One arginine dominates this site. It sits in a loop of a bacterial toxin, the target here: a RelE/ParE family member of a type II toxin-antitoxin system, in which a partner antitoxin normally keeps the toxin in check. The arginine carries a full positive charge, and the starting antibody approached it from both of its chains. Around it lie a histidine, a second arginine, an aspartate and a few greasy side chains.

Every structure and every binding effect described here was computed, not measured at the bench.

The toxin: MKVVWSPLALQKLGDAAEFISLDNPVAAEHWVNEVFDKTDLLSSMPEMGRMVPELPHTNYREILFGHYRIIYSLSHEIRVLTVRSCRQILTESDV

The starting antibody, heavy and light variable domains: VH: EVKLLESGPGLVQPSQTLSLTCTVSGFSLTNYEVSWVRQPPGKGLEWIAAIRHDGKKLYNSALKSRLSINRDTSKSQVFLKMNSLQTEDTAIYFCTRSGINYFIDYWGPGTMVTVSS VL: DIQMTQSPPSLSASLGDKVTITCQASQDVLNLLAWYQQKPGKAPRQLIRYISELELGTPSRFSGSGSGRDFSFSISNVASEDIASYYCLQDLDKITFGAGTKLEIK

The predicted pose of the binder on its target:
Amino acid sequence: MKVVWSPLALQKLGDAAEFISLDNPVAAEHWVNEVFDKTDLLSSMPEMGRMVPELPHTNYREILFGHYRIIYSLSHEIRVLTVRSCRQILTESDV
Amino acid sequence: EVKLLESGPGLVQPSQTLSLTCTVSGFSLTNYEVSWVRQPPGKGLEWIAAIRHDGKKLYNSALKSRLSINRDTSKSQVFLKMNSLQTEDTAIYFCTRSGINYFIDYWGPGTMVTVSS
Amino acid sequence: DIQMTQSPPSLSASLGDKVTITCQASQDVLNLLAWYQQKPGKAPRQLIRYISELELGTPSRFSGSGSGRDFSFSISNVASEDIASYYCLQDLDKITFGAGTKLEIK
């Protein structure tokens, strides 16, 4: 099953990486690589993420990685919708 | 090297205002969250207040009416004030840092505050 | 504020035992849970973050598990240097600690 990143998800990934790089640029690069490694596992384990508890009537799932939520939809393809800090309030308009 | 060092009065009387200073080095307050955590003798840890990297202030809800947290980023200092002290406020007060990855990653040695008449 | 209910308040163990401490949050805290060790007279030290990730220098006999609201911390092969108090901590927004568990060795 193919994993596709939305433009919003890529923008949010970049924003998170930029924030991490204020402390340690090497850590930011490592973090980005680990996010891609983790989301690539969805191609073989599409249900590994839990259902998003704030959005119970959607097909949205999430992987928790560090203090970030990686939110994806599971249908005919896996679409990474956004990356958000765990402290951000999540509503349907944020995906 | 990351360091946090608390300073305060040691002994204070009930009804007075506690003023604590945390002096930090090895990091910028504009990049990290600093919290105050206290521990009464023989008892557990209690988080009391924080100031985030962007200046947002957070307070323990039970103590909020008596607390004020501030910082001077140019002096690398964080300040805690607690008014209307009671003997139950006797504790070791720790200054702590939370990292980019959250959770407290550095603790000061703590300063003992005794509230006694 | 989020409440962390930690159990038990104290434990007495023999060397080599396995012990388990639990924490329950009053709401979902995602994976934003850590475990701290405090030896007498010292500041606490982080052992585990993100439920199960060992910090550098944490012996592999320490472990964490759980999700959402329910979390466990275990020490296998308890050693004399493990005499300490242990605290769970959540960091979703405001930090809150569990009440702590004092571990003693018989």
């Amino acid at each position: 099953m193919k994993v596709v990143w939305s433009p919003l998800a890529l923008q949010k990934l970049g924003d998170a990486a930029e924030f991490i790089s204020l402390d340690n640029p090497v850590a930011a690069e490592h973090w980005v690589n680990e996010v891609f490694d983790k989301t690539d596992l969805l191609s073989s384990m599409p249900e590994m993420g839990r259902m998003v508890p704030e959005l119970p009537h959607t097909n949205y799932r999430e992987i928790l990685f560090g203090h970030y939520r990686i939110i994806y939809s599971l249908s005919h393809e896996i679409r990474v919708l956004t990356v958000r800090s765990c402290r951000q309030i999540l509503t349907e308009s944020d995906v | 090297e990351v360091k946090l060092l608390e300073s305060g009065p040691g002994l204070v009387q009930p009804s007075q205002t506690l003023s604590l200073t945390c002096t930090v080095s090895g990091f910028s307050l504009t990049n990290y969250e600093v919290s105050w955590v206290r521990q009464p003798p023989g008892k557990g840890l209690e988080w009391i207040a924080a100031i985030r990297h962007d200046g947002k202030k957070l307070y323990n809800s039970a103590l909020k009416s008596r607390l004020s947290i501030n910082r001077d980023t140019s002096k690398s200092q964080v300040f805690l004030k607690m008014n209307s002290l009671q003997t139950e406020d006797t504790a070791i007060y720790f200054c702590t840092r939370s990292g980019i990855n959250y959770f407290i990653d550095y603790w000061g040695p703590g300063t003992m505050v005794t509230v006694s008449s | 504020d989020i409440q962390m209910t930690q159990s038990p308040p104290s434990l007495s163990a023999s060397l080599g035992d396995k012990v388990t401490i639990t924490c329950q949050a009053s709401q979902d805290v995602l994976n934003l849970l850590a475990w701290y060790q405090q030896k007498p007279g010292k500041a606490p030290r982080q052992l585990i973050r993100y439920i199960s990730e060992l910090e550098l220098g944490t012996p592999s006999r320490f472990s964490g598990s759980g999700s959402g609201r329910d979390f466990s911390f275990s020490i296998s092969n308890v050693a004399s240097e493990d005499i300490a108090s242990y605290y769970c901590l959540q960091d979703l927004d405001k930090i809150t600690f569990g009440a702590g568990t004092k571990l003693e060795i018989k």

Binder residues carry the prefix H: (heavy chain) or L: (light chain), numbered sequentially along each chain; target residues carry no prefix. The central arginine is Arg87. In the starting model, H:Glu33 and L:Asp91 both formed salt bridges with it, while H:Arg52 lay against it despite having the same charge. L:Asp28 formed a salt bridge with Arg50, and H:Tyr32 hydrogen-bonded to Asp23. H:Ile100 touched Phe19, and several light-chain residues surrounded His67. This design was the first template. Each mutant below was compared with the template of its moment and replaced it only if predicted to bind better.

**Mutant 1: L:D28L/L:N31M/L:L32H**

All three mutations fell in the first light-chain loop. L:Asp28 formed the salt bridge with Arg50. L:Asn31 touched Leu64, and its side chain hydrogen-bonded to the backbone of Gly66. L:Leu32 rested against His67 and Cys86.

In terms of predicted binding, L:D28L/L:N31M/L:L32H was a step backward from the template, which stayed as it was. The model could not place the new side chains with confidence, so their contacts are unknown. One likely factor is that leucine, being uncharged, cannot replace aspartate's salt bridge with Arg50, but the three mutations were not separated.

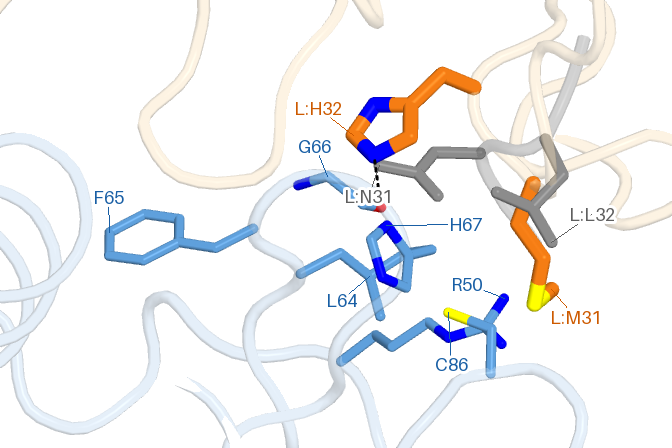
Close-up of L:N31M and L:L32H near target residues Leu64, Gly66, His67 and Cys86, with the old side chains in gray, the new ones in orange and the target's residues in blue. These views use one predicted model apiece and draw its polar contacts as dashes; the description keeps to bonds found in a majority of the models.

**Mutant 2: H:Y32K/H:E33D**

These neighbors sat in the first heavy-chain loop. H:Tyr32 hydrogen-bonded to Asp23, and H:Glu33 held its salt bridge with Arg87.

In this model, H:Y32K/H:E33D appeared to leave the binder better at binding the target, and it became the new template. H:Lys32 now formed a salt bridge with Asp23, and H:Asp33 kept the one with Arg87. Nearby, the backbone of H:Gly99 gained a hydrogen bond to Arg87, and H:Phe103 came to rest against His67, while H:Tyr102 lost its contacts with His67 and Ser85. The positive lysine facing a negative aspartate probably helped, though the pair was tested together.

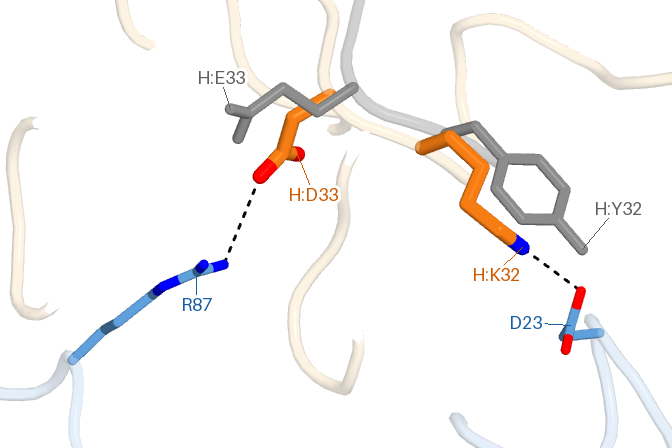
Close-up of H:Y32K and H:E33D with target residues Asp23 and Arg87.

**Mutant 3: H:N31I**

H:Asn31, next to the new lysine, made only slight contact with Phe19 and Leu22, two greasy residues on a target helix. The mutation exchanged a polar side chain for a greasy one.

The binder was altered by H:N31I alone, and its predicted grip on the target was thereby tightened. The mutant became the template. H:Ile31 now sat firmly against Leu22. The likely reason is simple: a greasy side chain suits a greasy neighbor better than a polar amide does.

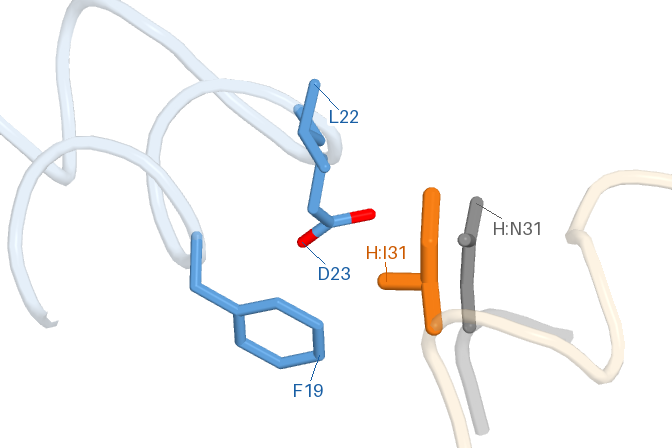
Close-up of H:N31I with target residues Phe19, Leu22 and Asp23.

**Mutant 4: L:L30Q**

L:Leu30 lay against Leu64 and Cys86. Glutamine is similar in length but ends in a polar amide.

The L:L30Q variant's predicted grip on the target was neither clearly tighter nor looser than before, so the template was kept. L:Gln30 touched the same two residues, and H:Ile100 gained contact with Tyr68. Glutamine's carbon chain could plausibly stand in for leucine's here.

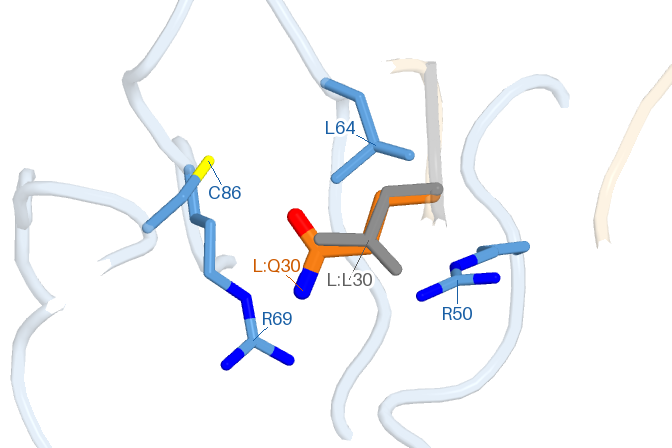
Close-up of L:L30Q with target residues Arg50, Leu64, Arg69 and Cys86.

**Mutant 5: H:D33A/L:Y50R**

H:Asp33 formed the salt bridge with Arg87. Across the interface, L:Tyr50 rested against Gly66 and His67 and also hydrogen-bonded to His67.

Predicted binding of H:D33A/L:Y50R vs. the template: much weaker. The template stayed. Neither new side chain could be placed with confidence. Alanine has no charge to offer Arg87, which probably contributed, but the share owed to L:Y50R is unknown.

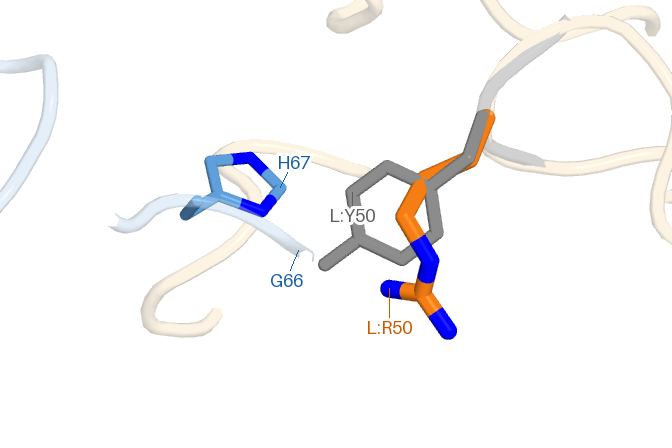
Close-up of L:Y50R, laid onto the earlier design's pose, with target residues Gly66 and His67.

**Mutant 6: H:H53M/L:D91L**

H:His53, in the second heavy-chain loop, lay against Phe19. L:Asp91, in the third light-chain loop, did several jobs: it touched and hydrogen-bonded to His67, formed a salt bridge with Arg87, and hydrogen-bonded to Arg87 through its backbone.

Our model estimated that H:H53M/L:D91L greatly diminished binding, and the template was unchanged. The new contacts could not be modelled reliably. Leucine cannot form a salt bridge with Arg87, a probable part of the loss, though H:H53M may also have contributed.

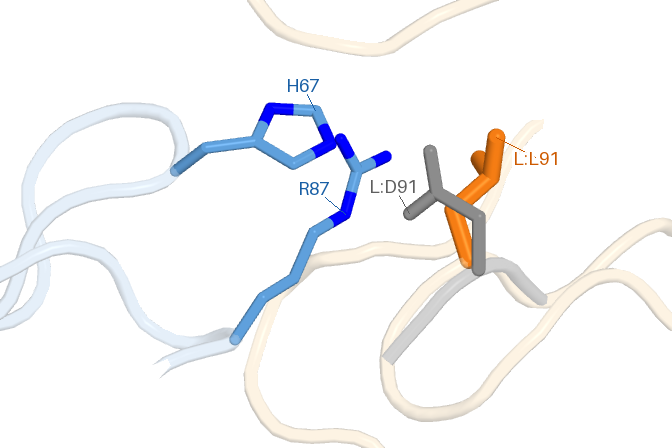
Close-up of L:D91L, laid onto the earlier design's pose, with target residues His67 and Arg87.

**Mutant 7: H:I31V/H:F103W**

H:Ile31 sat against Leu22. H:Phe103, in the third heavy-chain loop, rested against His67. The first mutation trimmed a greasy side chain; the second enlarged an aromatic one.

In terms of predicted binding, H:I31V/H:F103W was a large step backward from the template, which was retained. H:Val31 made only slight contact with Phe19, Leu22 and Asp23, whereas H:Trp103 still lay against His67. The backbone hydrogen bond from H:Gly99 to Arg87 disappeared. Valine's smaller size may explain the weaker contact at position 31, but the contacts don't show which mutation did the damage.

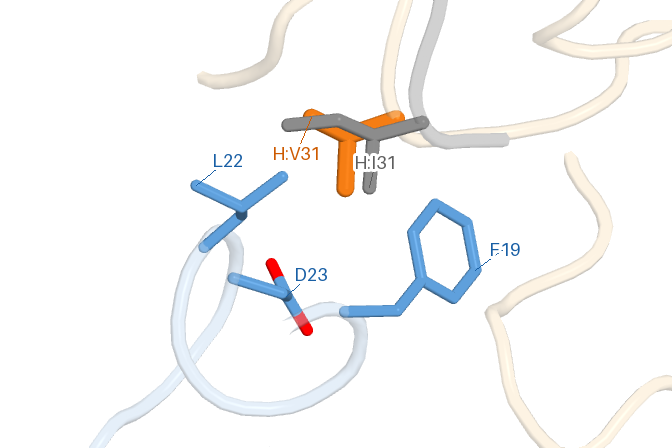
Close-up of H:I31V with target residues Phe19, Leu22 and Asp23.

**Mutant 8: H:D33Q/L:D28Q/L:L32W**

Two of these mutations removed acids: H:Asp33, paired with Arg87, and L:Asp28, paired with Arg50. The third replaced L:Leu32, which touched His67 and Cys86, with a much larger aromatic residue.

In this model, H:D33Q/L:D28Q/L:L32W appeared to leave the binder far worse at binding the target. The template carried on. None of the new side chains had a reliable position. Glutamine is neutral, so the loss of two charges facing two arginines is a reasonable suspect, with the effect of the tryptophan left open.

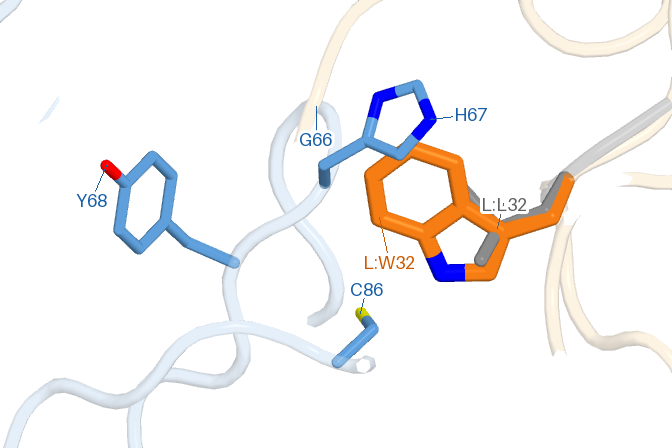
Close-up of L:L32W, laid onto the earlier design's pose, with target residues Gly66, His67, Tyr68 and Cys86.

**Mutant 9: H:K32F**

H:Lys32 both touched Asp23 and formed a salt bridge with it. This single mutation replaced the charge with an aromatic ring.

The binder was altered by H:K32F alone, and its predicted grip on the target was thereby greatly loosened. The template stayed in place. H:Phe32 still touched Asp23, but the salt bridge was gone. H:Tyr102 regained contacts with His67 and Ser85, yet these did not make up for the change. The likely reason is that phenylalanine cannot answer aspartate's negative charge.

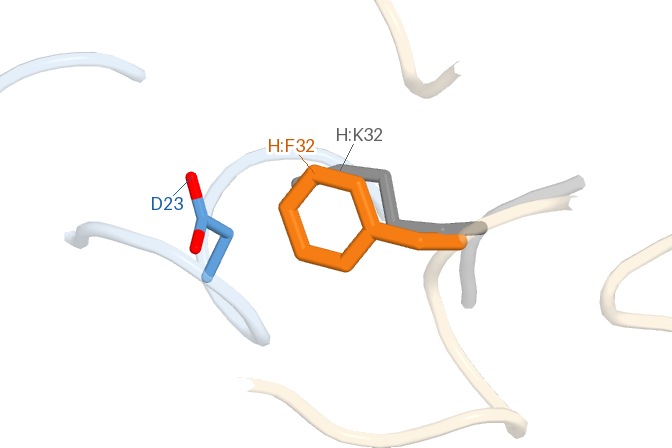
Close-up of H:K32F with target residue Asp23.

**Mutant 10: H:F103V**

H:Phe103 rested against His67. Here it was replaced, on its own, by the smaller, non-aromatic valine.

The H:F103V variant's predicted grip on the target was much looser than before, so the template was kept. H:Val103 made only slight contact with His67, as might be expected from its smaller size. Hydrogen bonds also vanished elsewhere: from the H:Gly99 backbone to Arg87, from the H:Asn101 side chain to the backbone of His67, and from H:Tyr102 to Asp23. Whether the smaller side chain caused those losses is not clear.

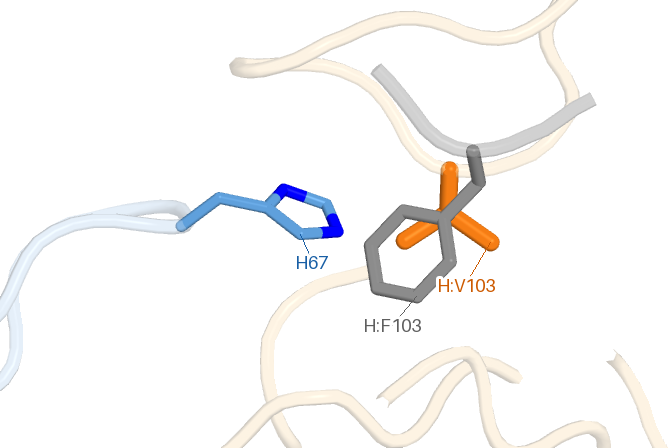
Close-up of H:F103V with target residue His67.

**Mutant 11: H:F103I/L:L30Q/L:L32V**

H:Phe103 lay against His67, L:Leu30 against Leu64 and Cys86, and L:Leu32 against His67 and Cys86. L:L30Q had already been tried alone on this same template.

Predicted binding of H:F103I/L:L30Q/L:L32V vs. the template: stronger. All three mutations entered the new template. H:Ile103 made only slight contact with His67, L:Gln30 touched Leu64 and Arg69, and L:Val32 kept its contact with His67. H:Ile100 now reached His67 and Tyr68, and H:Ile31 reached Asp23. L:L30Q alone had been neutral, so the gain probably needed one or both of the others. The contacts do not explain why isoleucine was tolerated at H:103 in this group when valine alone was not.

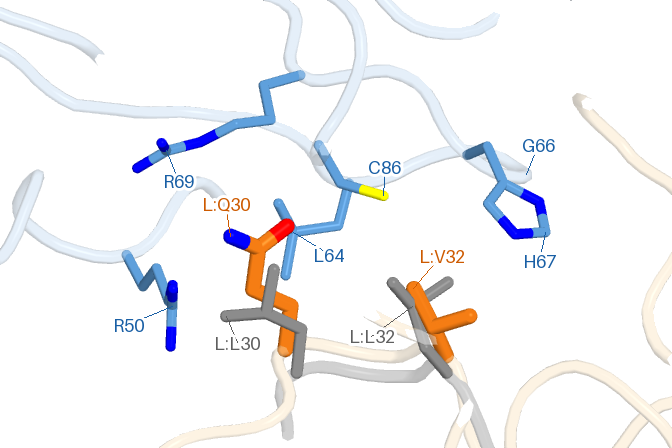
Close-up of H:F103I's companion mutations L:L30Q and L:L32V with target residues Leu64, His67, Arg69 and Cys86.

**Mutant 12: H:I31W/H:D33E**

H:Ile31 now touched both Leu22 and Asp23, and H:Asp33 formed the salt bridge with Arg87. Tryptophan is far bulkier than isoleucine; glutamate keeps aspartate's charge on a longer side chain.

Our model estimated that H:I31W/H:D33E greatly diminished binding, leaving the template as it was. H:Trp31 kept Leu22 but lost Asp23, and H:Glu33 still formed its salt bridge. H:Ile100 lost contact with Arg87. Tryptophan's bulk may have fitted poorly, but the surviving contacts don't account for so large a drop.

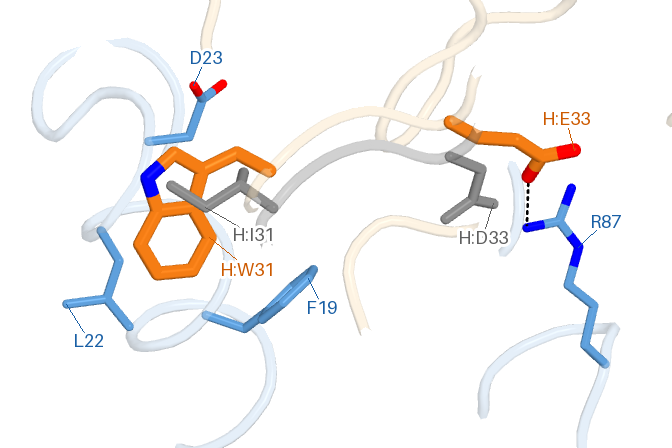
Close-up of H:I31W and H:D33E with target residues Phe19, Leu22, Asp23 and Arg87.

**Mutant 13: H:N101L/L:D91S**

H:Asn101 hydrogen-bonded to His67 through its own backbone, used its side chain to hydrogen-bond to the backbone of His67, and touched Tyr68. L:Asp91 hydrogen-bonded to His67 and formed a salt bridge with Arg87.

In terms of predicted binding, H:N101L/L:D91S was a large step backward from the template, which remained. The new side chains could not be placed with confidence. Leucine cannot make a side-chain hydrogen bond, and serine has no charge for Arg87; either loss could have mattered.

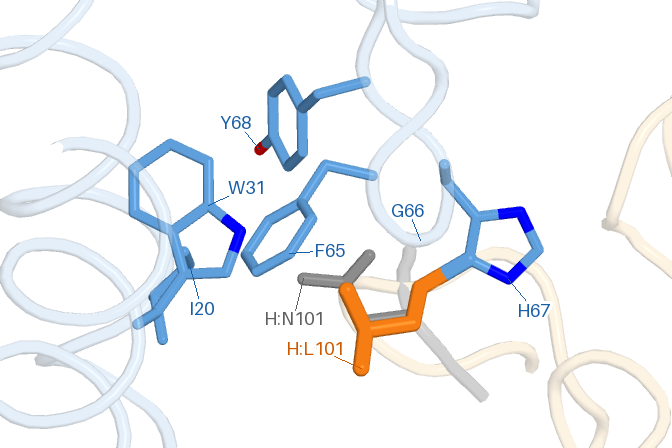
Close-up of H:N101L with target residues Phe65, Gly66, His67 and Tyr68.

**Mutant 14: H:I31N/H:I103P/L:Q30L**

Two of these mutations restored starting residues: asparagine at H:31, where isoleucine touched Leu22 and Asp23, and leucine at L:30, where glutamine touched Leu64 and Arg69. The third placed proline at H:103, where isoleucine only grazed His67.

In this model, H:I31N/H:I103P/L:Q30L appeared to leave the binder far worse at binding the target, and the template held. No new contact could be assigned reliably. Returning a polar side chain to the greasy patch by Leu22 probably hurt, in keeping with the earlier gain from H:N31I, but proline's part is unresolved.

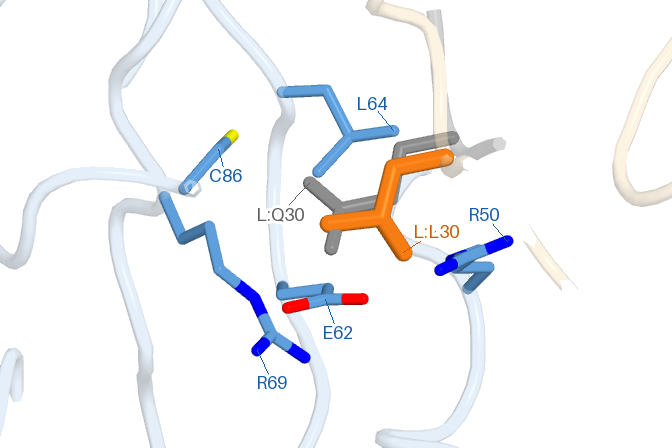
Close-up of L:Q30L with target residues Arg50, Leu64, Arg69 and Cys86.

**Mutant 15: H:H53I/H:I103H**

H:His53 lay against Phe19, and H:Ile103 made slight contact with His67. The pair swapped an aromatic ring for a greasy branched chain at one position and did the reverse at the other.

The binder was altered by H:H53I/H:I103H, and its predicted grip on the target was thereby greatly loosened. The template was again unchanged. The new side chains had no dependable placement. Losing the aromatic ring beside Phe19 may have contributed, but the two mutations cannot be told apart.

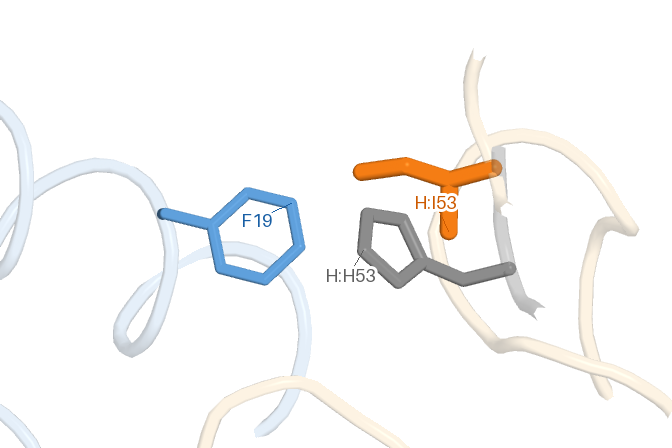
Close-up of H:H53I with target residue Phe19.

**The final design**

The best design overall was therefore mutant 11, built on mutants 2 and 3. It carried H:N31I, H:Y32K, H:E33D, H:F103I, L:L30Q and L:L32V, and was predicted to bind far better than the starting antibody.

The final antibody, heavy and light variable domains: VH: EVKLLESGPGLVQPSQTLSLTCTVSGFSLTIKDVSWVRQPPGKGLEWIAAIRHDGKKLYNSALKSRLSINRDTSKSQVFLKMNSLQTEDTAIYFCTRSGINYIIDYWGPGTMVTVSS VL: DIQMTQSPPSLSASLGDKVTITCQASQDVQNVLAWYQQKPGKAPRQLIRYISELELGTPSRFSGSGSGRDFSFSISNVASEDIASYYCLQDLDKITFGAGTKLEIK

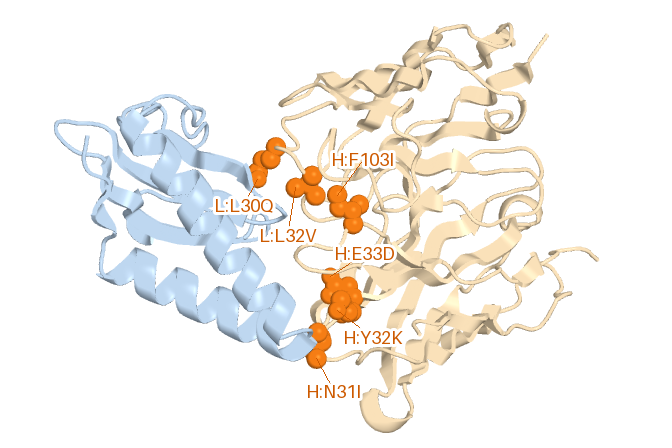
The whole final complex, with the target in pale blue, the binder in pale orange and the side chains that differ from the start as orange spheres.

**What this target wants from a binder**

The predictions favored acids facing the target's arginines. H:33 and L:91 served Arg87, and L:28 served Arg50. Every mutant that replaced one of these acids with a neutral residue was predicted to bind worse, although always alongside other mutations. At H:33, both aspartate and glutamate formed the salt bridge; aspartate was the one in the best design.

Asp23 called for the opposite charge. Lysine at H:32 suited it, and the single change to phenylalanine was costly. Beside it, H:31 favored isoleucine against Leu22: asparagine was clearly poorer when compared directly, while valine and tryptophan appeared only in losing pairs.

Around His67, the favored set was asparagine at H:101, tyrosine at L:50 and a modest greasy residue at L:32. Histidine at H:53 seemed to suit Phe19. The evidence for these positions is weaker, because their replacements were never tested alone. L:30 was forgiving, accepting leucine or glutamine. H:103 was delicate and hard to explain: isoleucine succeeded in a group, yet valine alone failed.

The predictions therefore advise against neutralizing the acids near Arg87 and Arg50, removing the positive charge near Asp23, or placing a polar residue against Leu22. They also favor testing mutations singly where a group has left the cause uncertain.